Student: What surface of the target does this binder cover?

Tutor: Strands and neighboring loops, where aromatic side chains lie alongside several arginines. The target is an Immunity protein 52 domain-containing protein from Hymenobacter, and the binder is a 68-residue minibinder with two helices. All structures and outcomes here are computed, not measured.

Student: The target sequence is: MHTIQFLGAYWYNRPQTLTQCVQQLAAFLVALQQHNAQLYGNWFEKAPSKQAALLKPVQLDYSSVLQVFPKNAGEASLPETSFRVGLWNGARKEQEAIQLSVALGSRETKYFPNNCLIRLRESIAAQAFYAEKANIAELEHLLRRAWQPEWLVLQ

The binder starts as: KKKHFSWTERDIYEEYKDNMSFLIERLKASTDPEEKVRLIEMMKASYDNYLEELAELAKSSDDDDDDD

Predicted starting complex, target first:
Amino acid sequence: MHTIQFLGAYWYNRPQTLTQCVQQLAAFLVALQQHNAQLYGNWFEKAPSKQAALLKPVQLDYSSVLQVFPKNAGEASLPETSFRVGLWNGARKEQEAIQLSVALGSRETKYFPNNCLIRLRESIAAQAFYAEKANIAELEHLLRRAWQPEWLVLQ
Amino acid sequence: KKKHFSWTERDIYEEYKDNMSFLIERLKASTDPEEKVRLIEMMKASYDNYLEELAELAKSSDDDDDDD
Repeated sequence: MHTIQFLGAYWYNRPQTLTQCVQQLAAFLVALQQHNAQLYGNWFEKAPSKQAALLKPVQLDYSSVLQVFPKNAGEASLPETSFRVGLWNGARKEQEAIQLSVALGSRETKYFPNNCLIRLRESIAAQAFYAEKANIAELEHLLRRAWQPEWLVLQ
Repeated sequence: KKKHFSWTERDIYEEYKDNMSFLIERLKASTDPEEKVRLIEMMKASYDNYLEELAELAKSSDDDDDDD
């Protein structure tokens, strides 16, 4: 086993309100920052271009995290959709860019399970930090506590 | 004109790949016929969603003209 590059937490049917999803994500981002501020201390919204994305820093308070959720979340269409959010840590080089994706609160998961995915890619800082097995174990604990996933995948 | 890194195409592909890899591994591990049917349905839906996202991206690419 060598350097991990991906962690994915997955679960089925867990209907949640937008408020619950925002609170859950905000709490998780705080926990990640406490785990390692170098890797997880600065988040940005993803956008159609890199330039646009760098203009959208995300603070960890409720109101700021709410802003990263889809704007049409107030529509009454609720059937099988989850609230999908994508964040990245603003690294200039693609290999250093840590990405976080979540799909939360789906009433029905007929084509997407709910999830929280961390893509470490080729981040040199992440490789150094997760060379210590205890740090991997702590990240696993954070994912399990935050999401109570049915499955946890490491690659 | 060169395409720069963006959230759209790369992230659409990566999200699809991650979700499909998860579903394939669940299907391999499953011994429950009802679960297998549900997993196969999820795989089909994931692929259809991926194709829809690519088609939507292609429409945006048609306005990739920046000769201003």

Does changing its Glu14 to Pro and Asn49 to Met make it stickier?

Tutor: No, it is predicted to be less sticky. Glu14, in the first helix, forms a salt bridge with target Arg121, while Asn49, in the second, only grazes target Arg84 and Phe112. The variant has no reliable pose. Proline may disrupt the helix, but this trial cannot separate the changes.

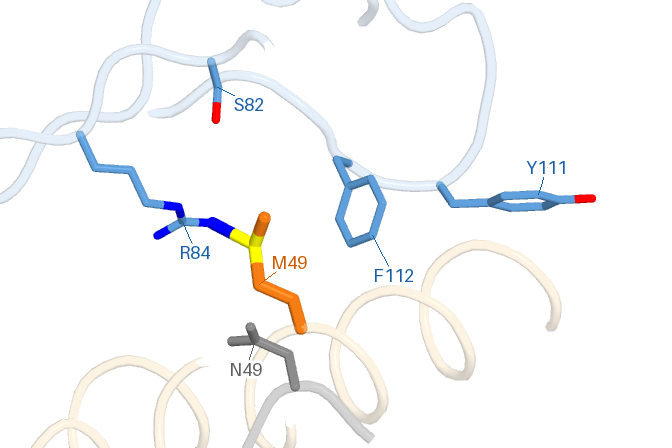
Asn49 to Met near target Arg84 and Phe112, with the old side chain gray, the new one orange and target residues blue. In every panel, a dashed line is a polar contact in that particular model; some don't hold up in repeat predictions, and the text doesn't count them.

Student: How would Arg26 to Gln affect engagement with the target?

Tutor: It weakens predicted engagement. Arg26, in the first helix, rests against target Trp151, and with glutamine no convincing pose emerges. Arginine's long chain and flat tip may cover that ring better.

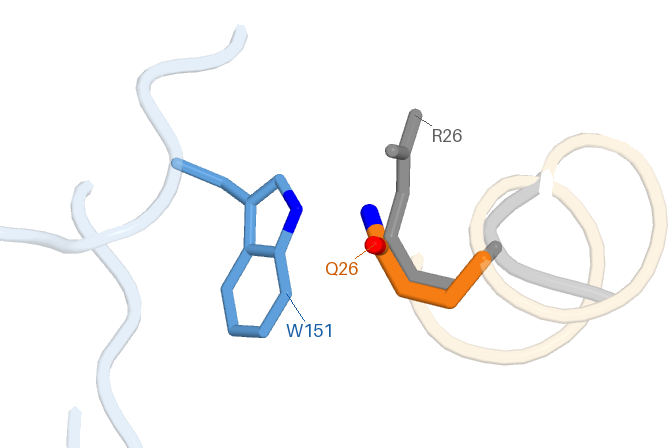
Arg26 to Gln, laid onto the earlier pose, beside target Trp151.

Student: Can I order Glu14 to Asp with Arg26 to Trp without losing binding?

Tutor: Predicted binding holds steady, and the parent sequence stays. The pose shifts, and Asp14 gives up the bridge to target Arg121, just brushing Arg119. Trp26 lies against target Tyr10, Tyr12, Glu150 and Trp151, so a gain may offset a loss.

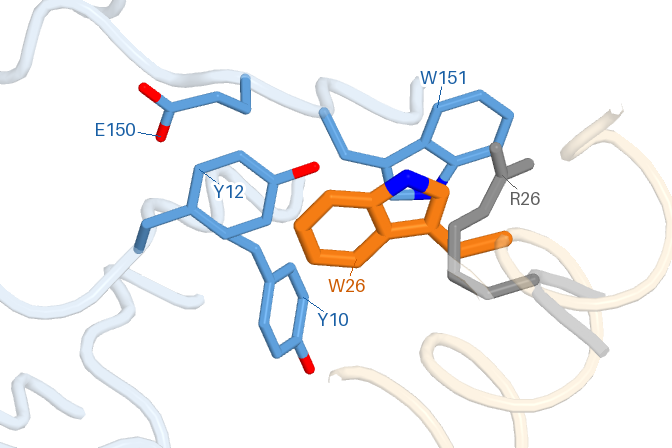
Arg26 to Trp among target Tyr10, Tyr12, Glu150 and Trp151.

Student: For Glu15 to Lys, is binding stronger or weaker?

Tutor: Weaker, the model predicts. Glu15, in the first helix, pairs with target Arg84, and the variant finds no dependable placement. Lysine probably turns that attraction into repulsion.

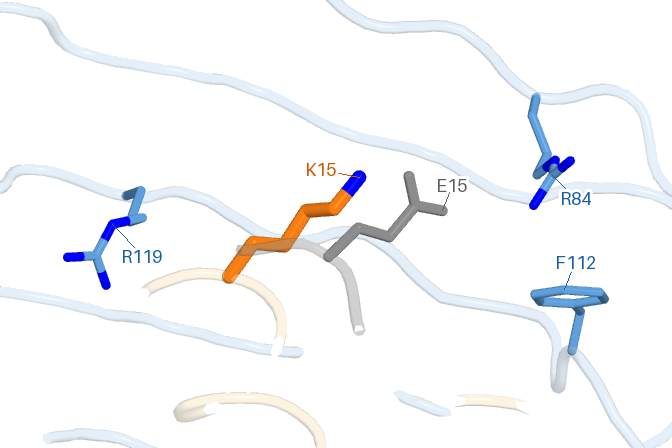
Glu15 to Lys near target Arg84, Phe112 and Arg119.

Student: Is His4 to Met an upgrade or a downgrade?

Tutor: A sideways move in predicted binding. His4, in the binder's opening loop, has no lasting contact. Methionine reaches target Pro48 and Ser49, but that apparently adds little, and it is not kept.

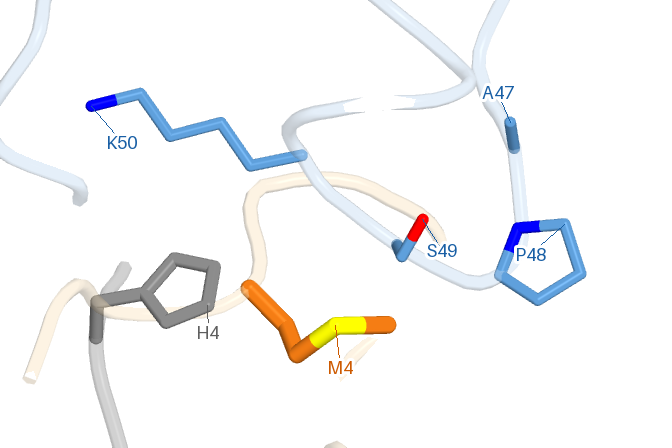
His4 to Met by target Pro48 and Ser49, with the old binder laid onto the new pose.

Student: Does Asp11 to Arg with Met42 to Val make the binder stickier?

Tutor: No, less sticky in the prediction. Asp11, in the first helix, hydrogen-bonds to target Gln99. Met42, in the second, nestles against target Tyr12, Thr109, Lys110 and Tyr111. The variant's pose is uncertain. Either positive charge near the target's arginines or valine's shorter reach could be responsible.

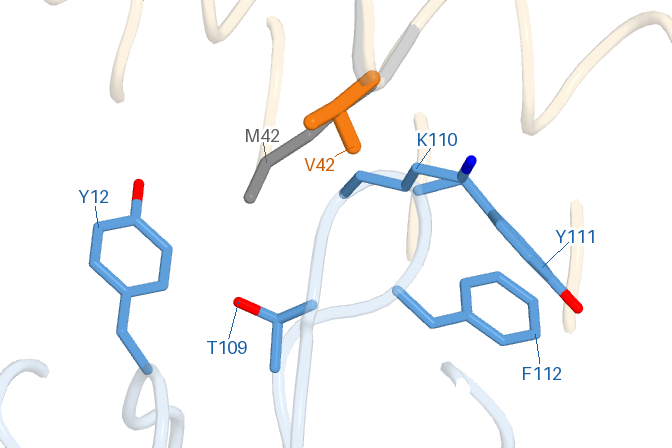
Met42 to Val, laid onto the earlier pose, near target Tyr12, Thr109, Lys110 and Tyr111.

Student: What would His4 to Asn with Ala45 to Met do to engagement?

Tutor: Modelled engagement is about unchanged, so neither carries forward. Asn4 skims target Ala47, Pro48 and Lys50. Met45, in the second helix, leans on target Tyr111 as alanine does, finding no new partner.

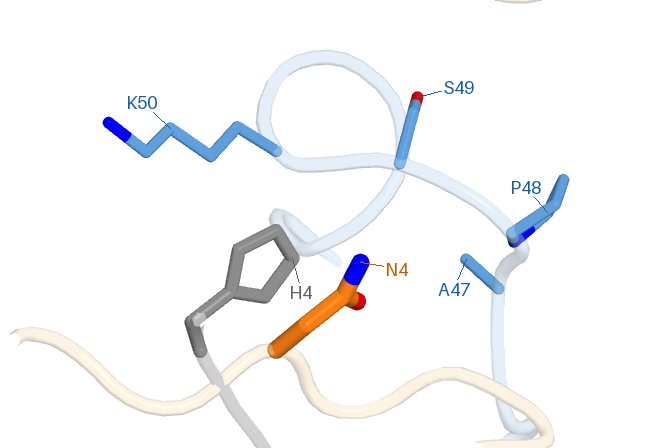
His4 to Asn near target Ala47, Pro48 and Lys50, with the old binder laid onto the new pose.

Student: Could I safely order Asp11 to Asn with Arg38 to Ile?

Tutor: No, binding is expected to drop. In the parent sequence, Asp11 bonds to target Gln99 and Arg38, in the second helix, touches target Tyr12. The variant has no trustworthy pose. Both changes remove a charge, and either could matter.

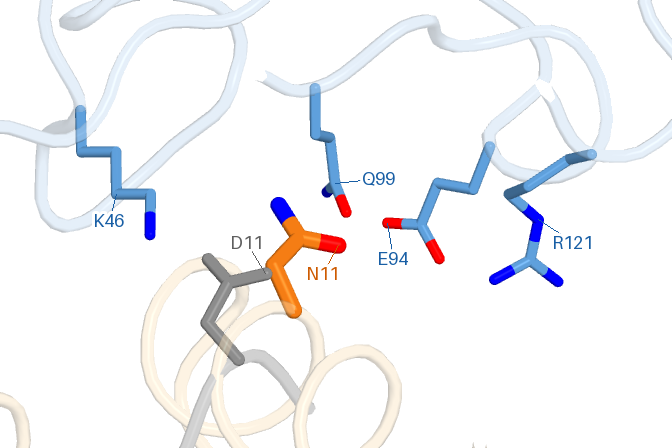
Asp11 to Asn near target Lys46, Glu94, Gln99 and Arg121.

Student: And Arg38 to Gly alone: stronger or weaker?

Tutor: Neither; predicted binding is about equal, and the parent sequence stays. Position 38 lets go of target Tyr12, and binder Trp7 of target Lys46. Arg38 seems dispensable, which casts suspicion on Asn11 in the previous trial, though isoleucine could do its own harm.

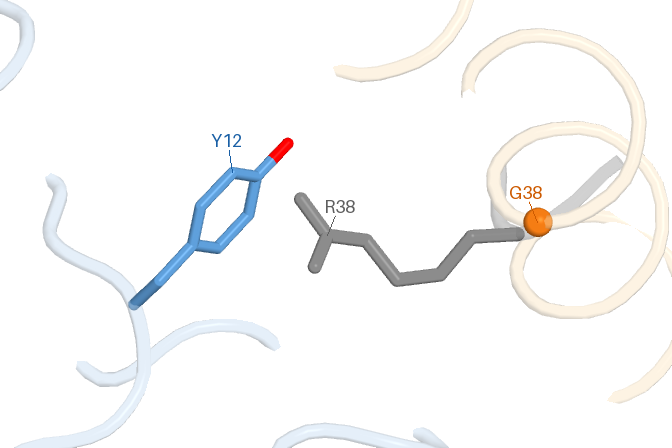
Arg38 to Gly beside target Tyr12.

Student: Is Glu15 to Leu with Met42 to Leu an upgrade or a downgrade?

Tutor: A predicted downgrade, with no well-defined pose. Leucine cannot replace Glu15's salt bridge to target Arg84, and its branched shape may fit Met42's niche by target Tyr12 and Tyr111 less well. The first explanation agrees with the Lys15 result.

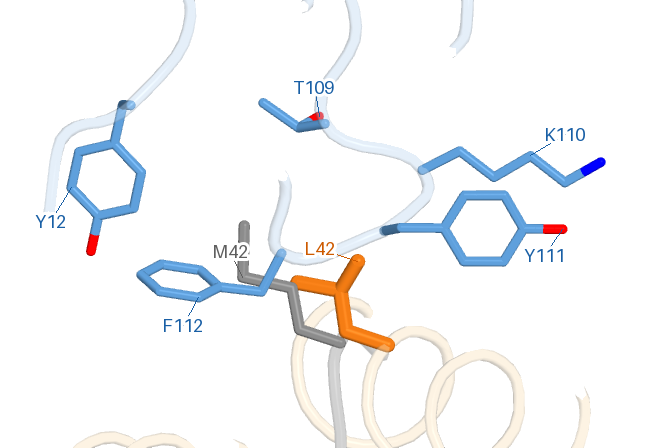
Met42 to Leu near target Tyr12, Thr109, Lys110 and Tyr111.

Student: Do Trp7 to Lys and Arg38 to Leu make it stickier?

Tutor: No, the model has it less sticky and cannot place it with confidence. Trp7, in the opening loop, lies against target Lys46, where another lysine would bring like charge instead of a broad ring. Since position 38 tolerates glycine, Lys7 is the likelier cause, though not isolated.

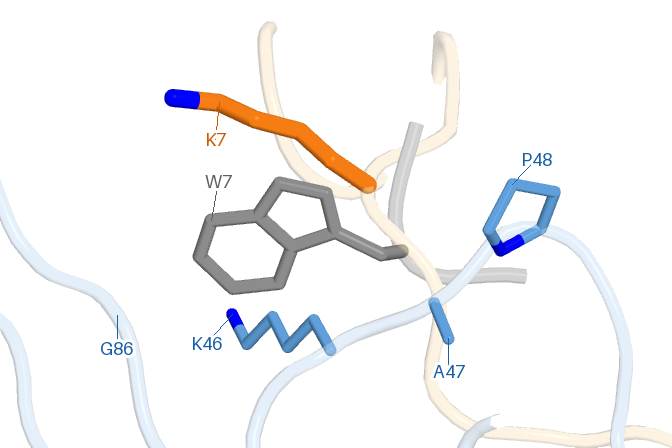
Trp7 to Lys near target Lys46, Ala47, Pro48 and Gly86.

Student: How would Ser6 to Val with Met42 to Trp alter engagement?

Tutor: Predicted engagement stays about level, and neither is kept. Like serine, Val6 only brushes the target near Ala47. Trp42 retains methionine's partners, adds target Phe112 and Pro113, and hydrogen-bonds to the backbone of Thr109 and Tyr111. There is room for bulk, but the contacts don't explain why nothing is gained.

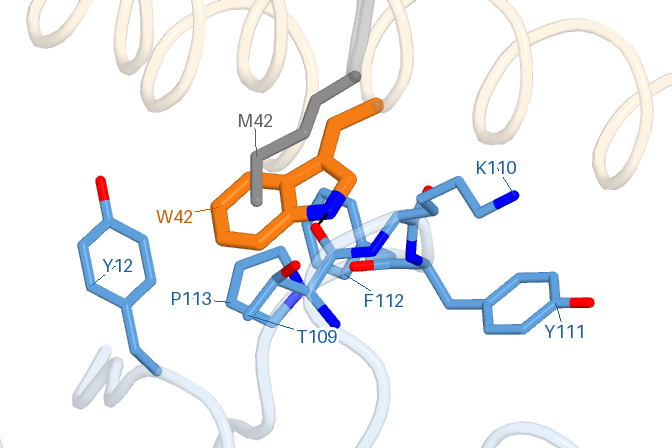
Met42 to Trp against target Tyr12 and the loop from Thr109 to Pro113.

Student: Can I order Asp18 to Met without worrying about binding?

Tutor: Yes, predicted binding improves greatly, and this becomes the parent sequence. Asp18, in the first helix, touches target Phe6 and pairs with Arg119. Methionine keeps the Phe6 contact, while binder Asp11 takes over Arg119 and binder Glu15 hydrogen-bonds to target Ser101. The gain comes despite Glu14 and Glu15 losing their salt bridges, perhaps because a nonpolar side chain is easier to bury against Phe6 than a charge.

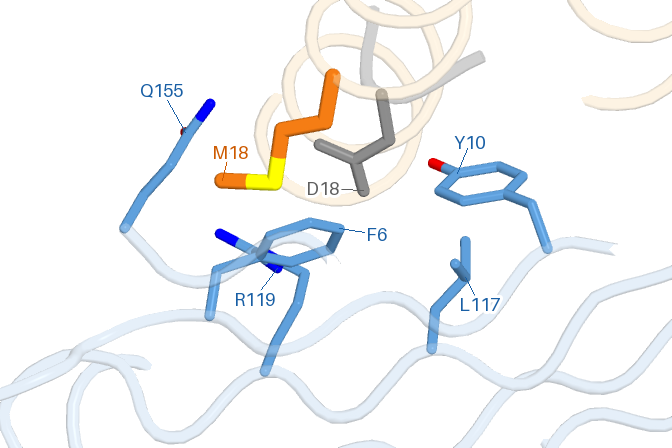
Asp18 to Met near target Phe6, Tyr10, Leu117 and Arg119.

Student: For Asn19 to Phe with Asp64 to Glu, stronger or weaker?

Tutor: Much weaker, by prediction. Asn19, in the first helix, now hydrogen-bonds to target Tyr10 and touches Phe112. Phenylalanine cannot make that bond and settles against target Tyr10, Pro113 and Trp151. The pose shifts, costing binder Trp7 its packing on target Gly86 and binder Asp11 its packing on Gln99. Position 64 has no lasting contact either way, so Phe19 is the likelier cause.

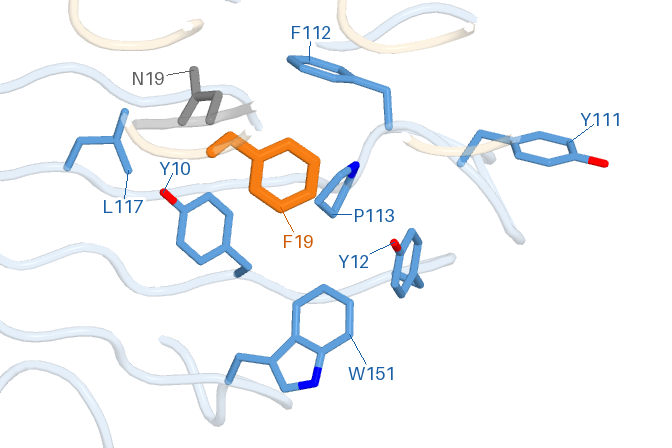
Asn19 to Phe near target Tyr10, Phe112, Pro113 and Trp151.

Student: Is Arg26 to Leu an upgrade or a downgrade?

Tutor: A downgrade in computed binding. Leucine still touches target Trp151, but packing is lost elsewhere, including binder Leu23 on target Pro113 and binder Glu41 on target Lys110. Taken with glutamine and tryptophan, this suggests position 26 prefers a large, flat-ended side chain.

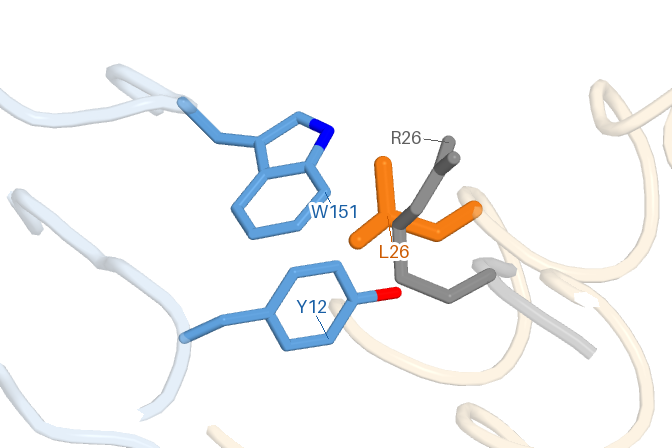
Arg26 to Leu near target Tyr12 and Trp151.

Student: Does Ser6 to Asn with Asn19 to His make it stickier?

Tutor: Yes, it is predicted to be stickier, and both join the parent sequence. Asn6 still lies against target Trp88, but trades serine's hydrogen bonds to Trp88 and the Ala47 backbone for one to the Glu45 backbone. His19 keeps the bond to target Tyr10 and the Phe112 contact, adding packing on Tyr10 and Leu117. A ring that also hydrogen-bonds may suit this spot, though neither change can take sole credit.

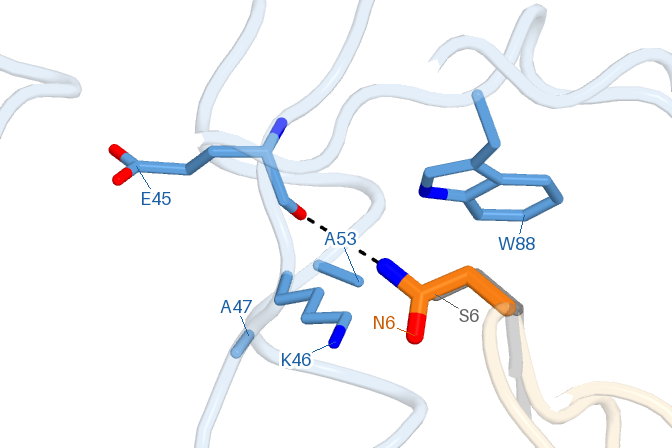
Ser6 to Asn near target Glu45, Ala47 and Trp88.

Student: How would Asp11 to Asn with Ser60 to Pro affect engagement?

Tutor: It weakens modelled engagement. Asp11 now forms salt bridges with target Arg119 and Arg121. Asparagine hydrogen-bonds to target Gln99 and Arg119 but lacks the charge. Pro60 loses serine's contact with target Pro48 and may disturb the second helix, so both could contribute.

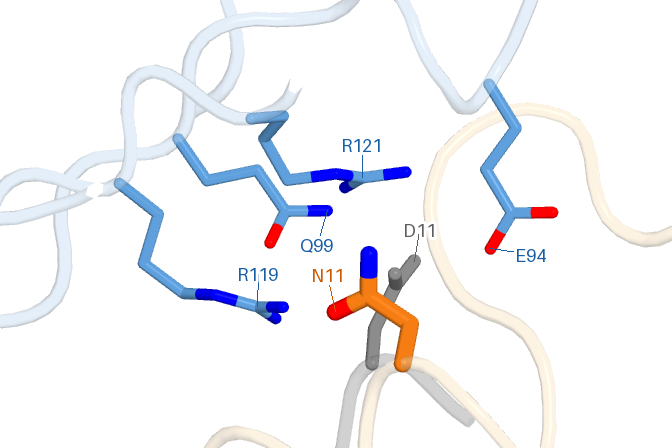
Asp11 to Asn near target Glu94, Gln99, Arg119 and Arg121.

Student: Can I order Met18 to Ile with Leu57 to Tyr without losing binding?

Tutor: Yes, binding is expected to improve, and both are kept. Ile18 stays against target Phe6 and Leu117, exchanging Val153 and Gln155 for Arg119. Position 57, in the second helix, has no lasting target contact before or after. Isoleucine may fit more snugly, but an indirect effect of tyrosine remains possible.

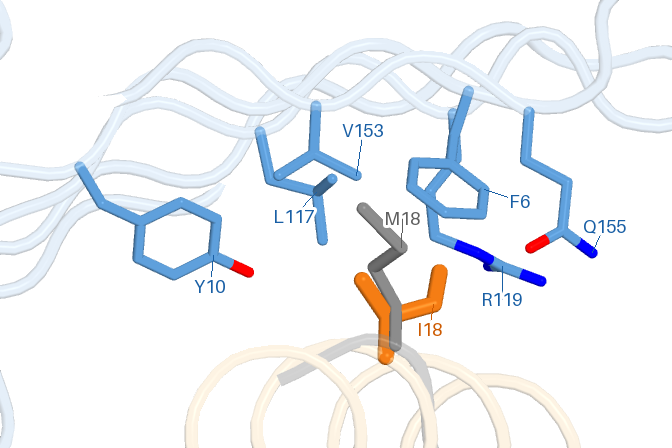
Met18 to Ile near target Phe6, Leu117, Arg119 and Val153.

Student: Which design comes out best overall?

Tutor: That last one, carrying Asn6, Ile18, His19 and Tyr57. Its predicted binding is far better than the start's, and its modelled interface is confident.

Its sequence is: KKKHFNWTERDIYEEYKIHMSFLIERLKASTDPEEKVRLIEMMKASYDNYLEELAEYAKSSDDDDDDD

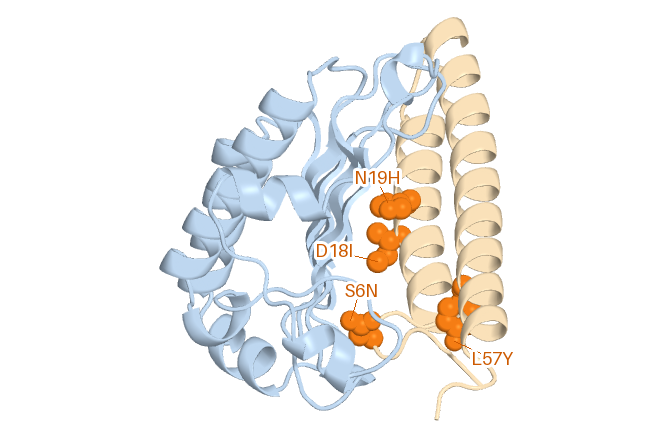
The final complex, with the target pale blue, the binder pale orange and side chains that differ from the start as orange spheres.

Student: So what does this target want from a binder?

Tutor: Most clearly, the predictions favor a nonpolar side chain at binder position 18, against target Phe6 and Leu117. They favor acids around it: Asp11 for target Arg119 and Arg121, and Glu15 for target Arg84 and Ser101. Position 19 seems to need a hydrogen bond to target Tyr10, which histidine combines with packing, and position 26 a large, flat-ended group on target Trp151.

The final model also rests on binder Phe5, Asn6 and Trp7 around target Trp88 and Gln99, binder Phe22 on target Tyr10 and Trp151, and binder Met42 by target Tyr12, where tryptophan also fits.

The predictions argue against Lys15, Gln26 and Leu26. Less firmly, since these come from paired changes, they argue against removing the acid at 11, Lys7, Phe19, valine or leucine at 42, and proline within the helices. Extra contact alone, as at position 4, brings no predicted gain.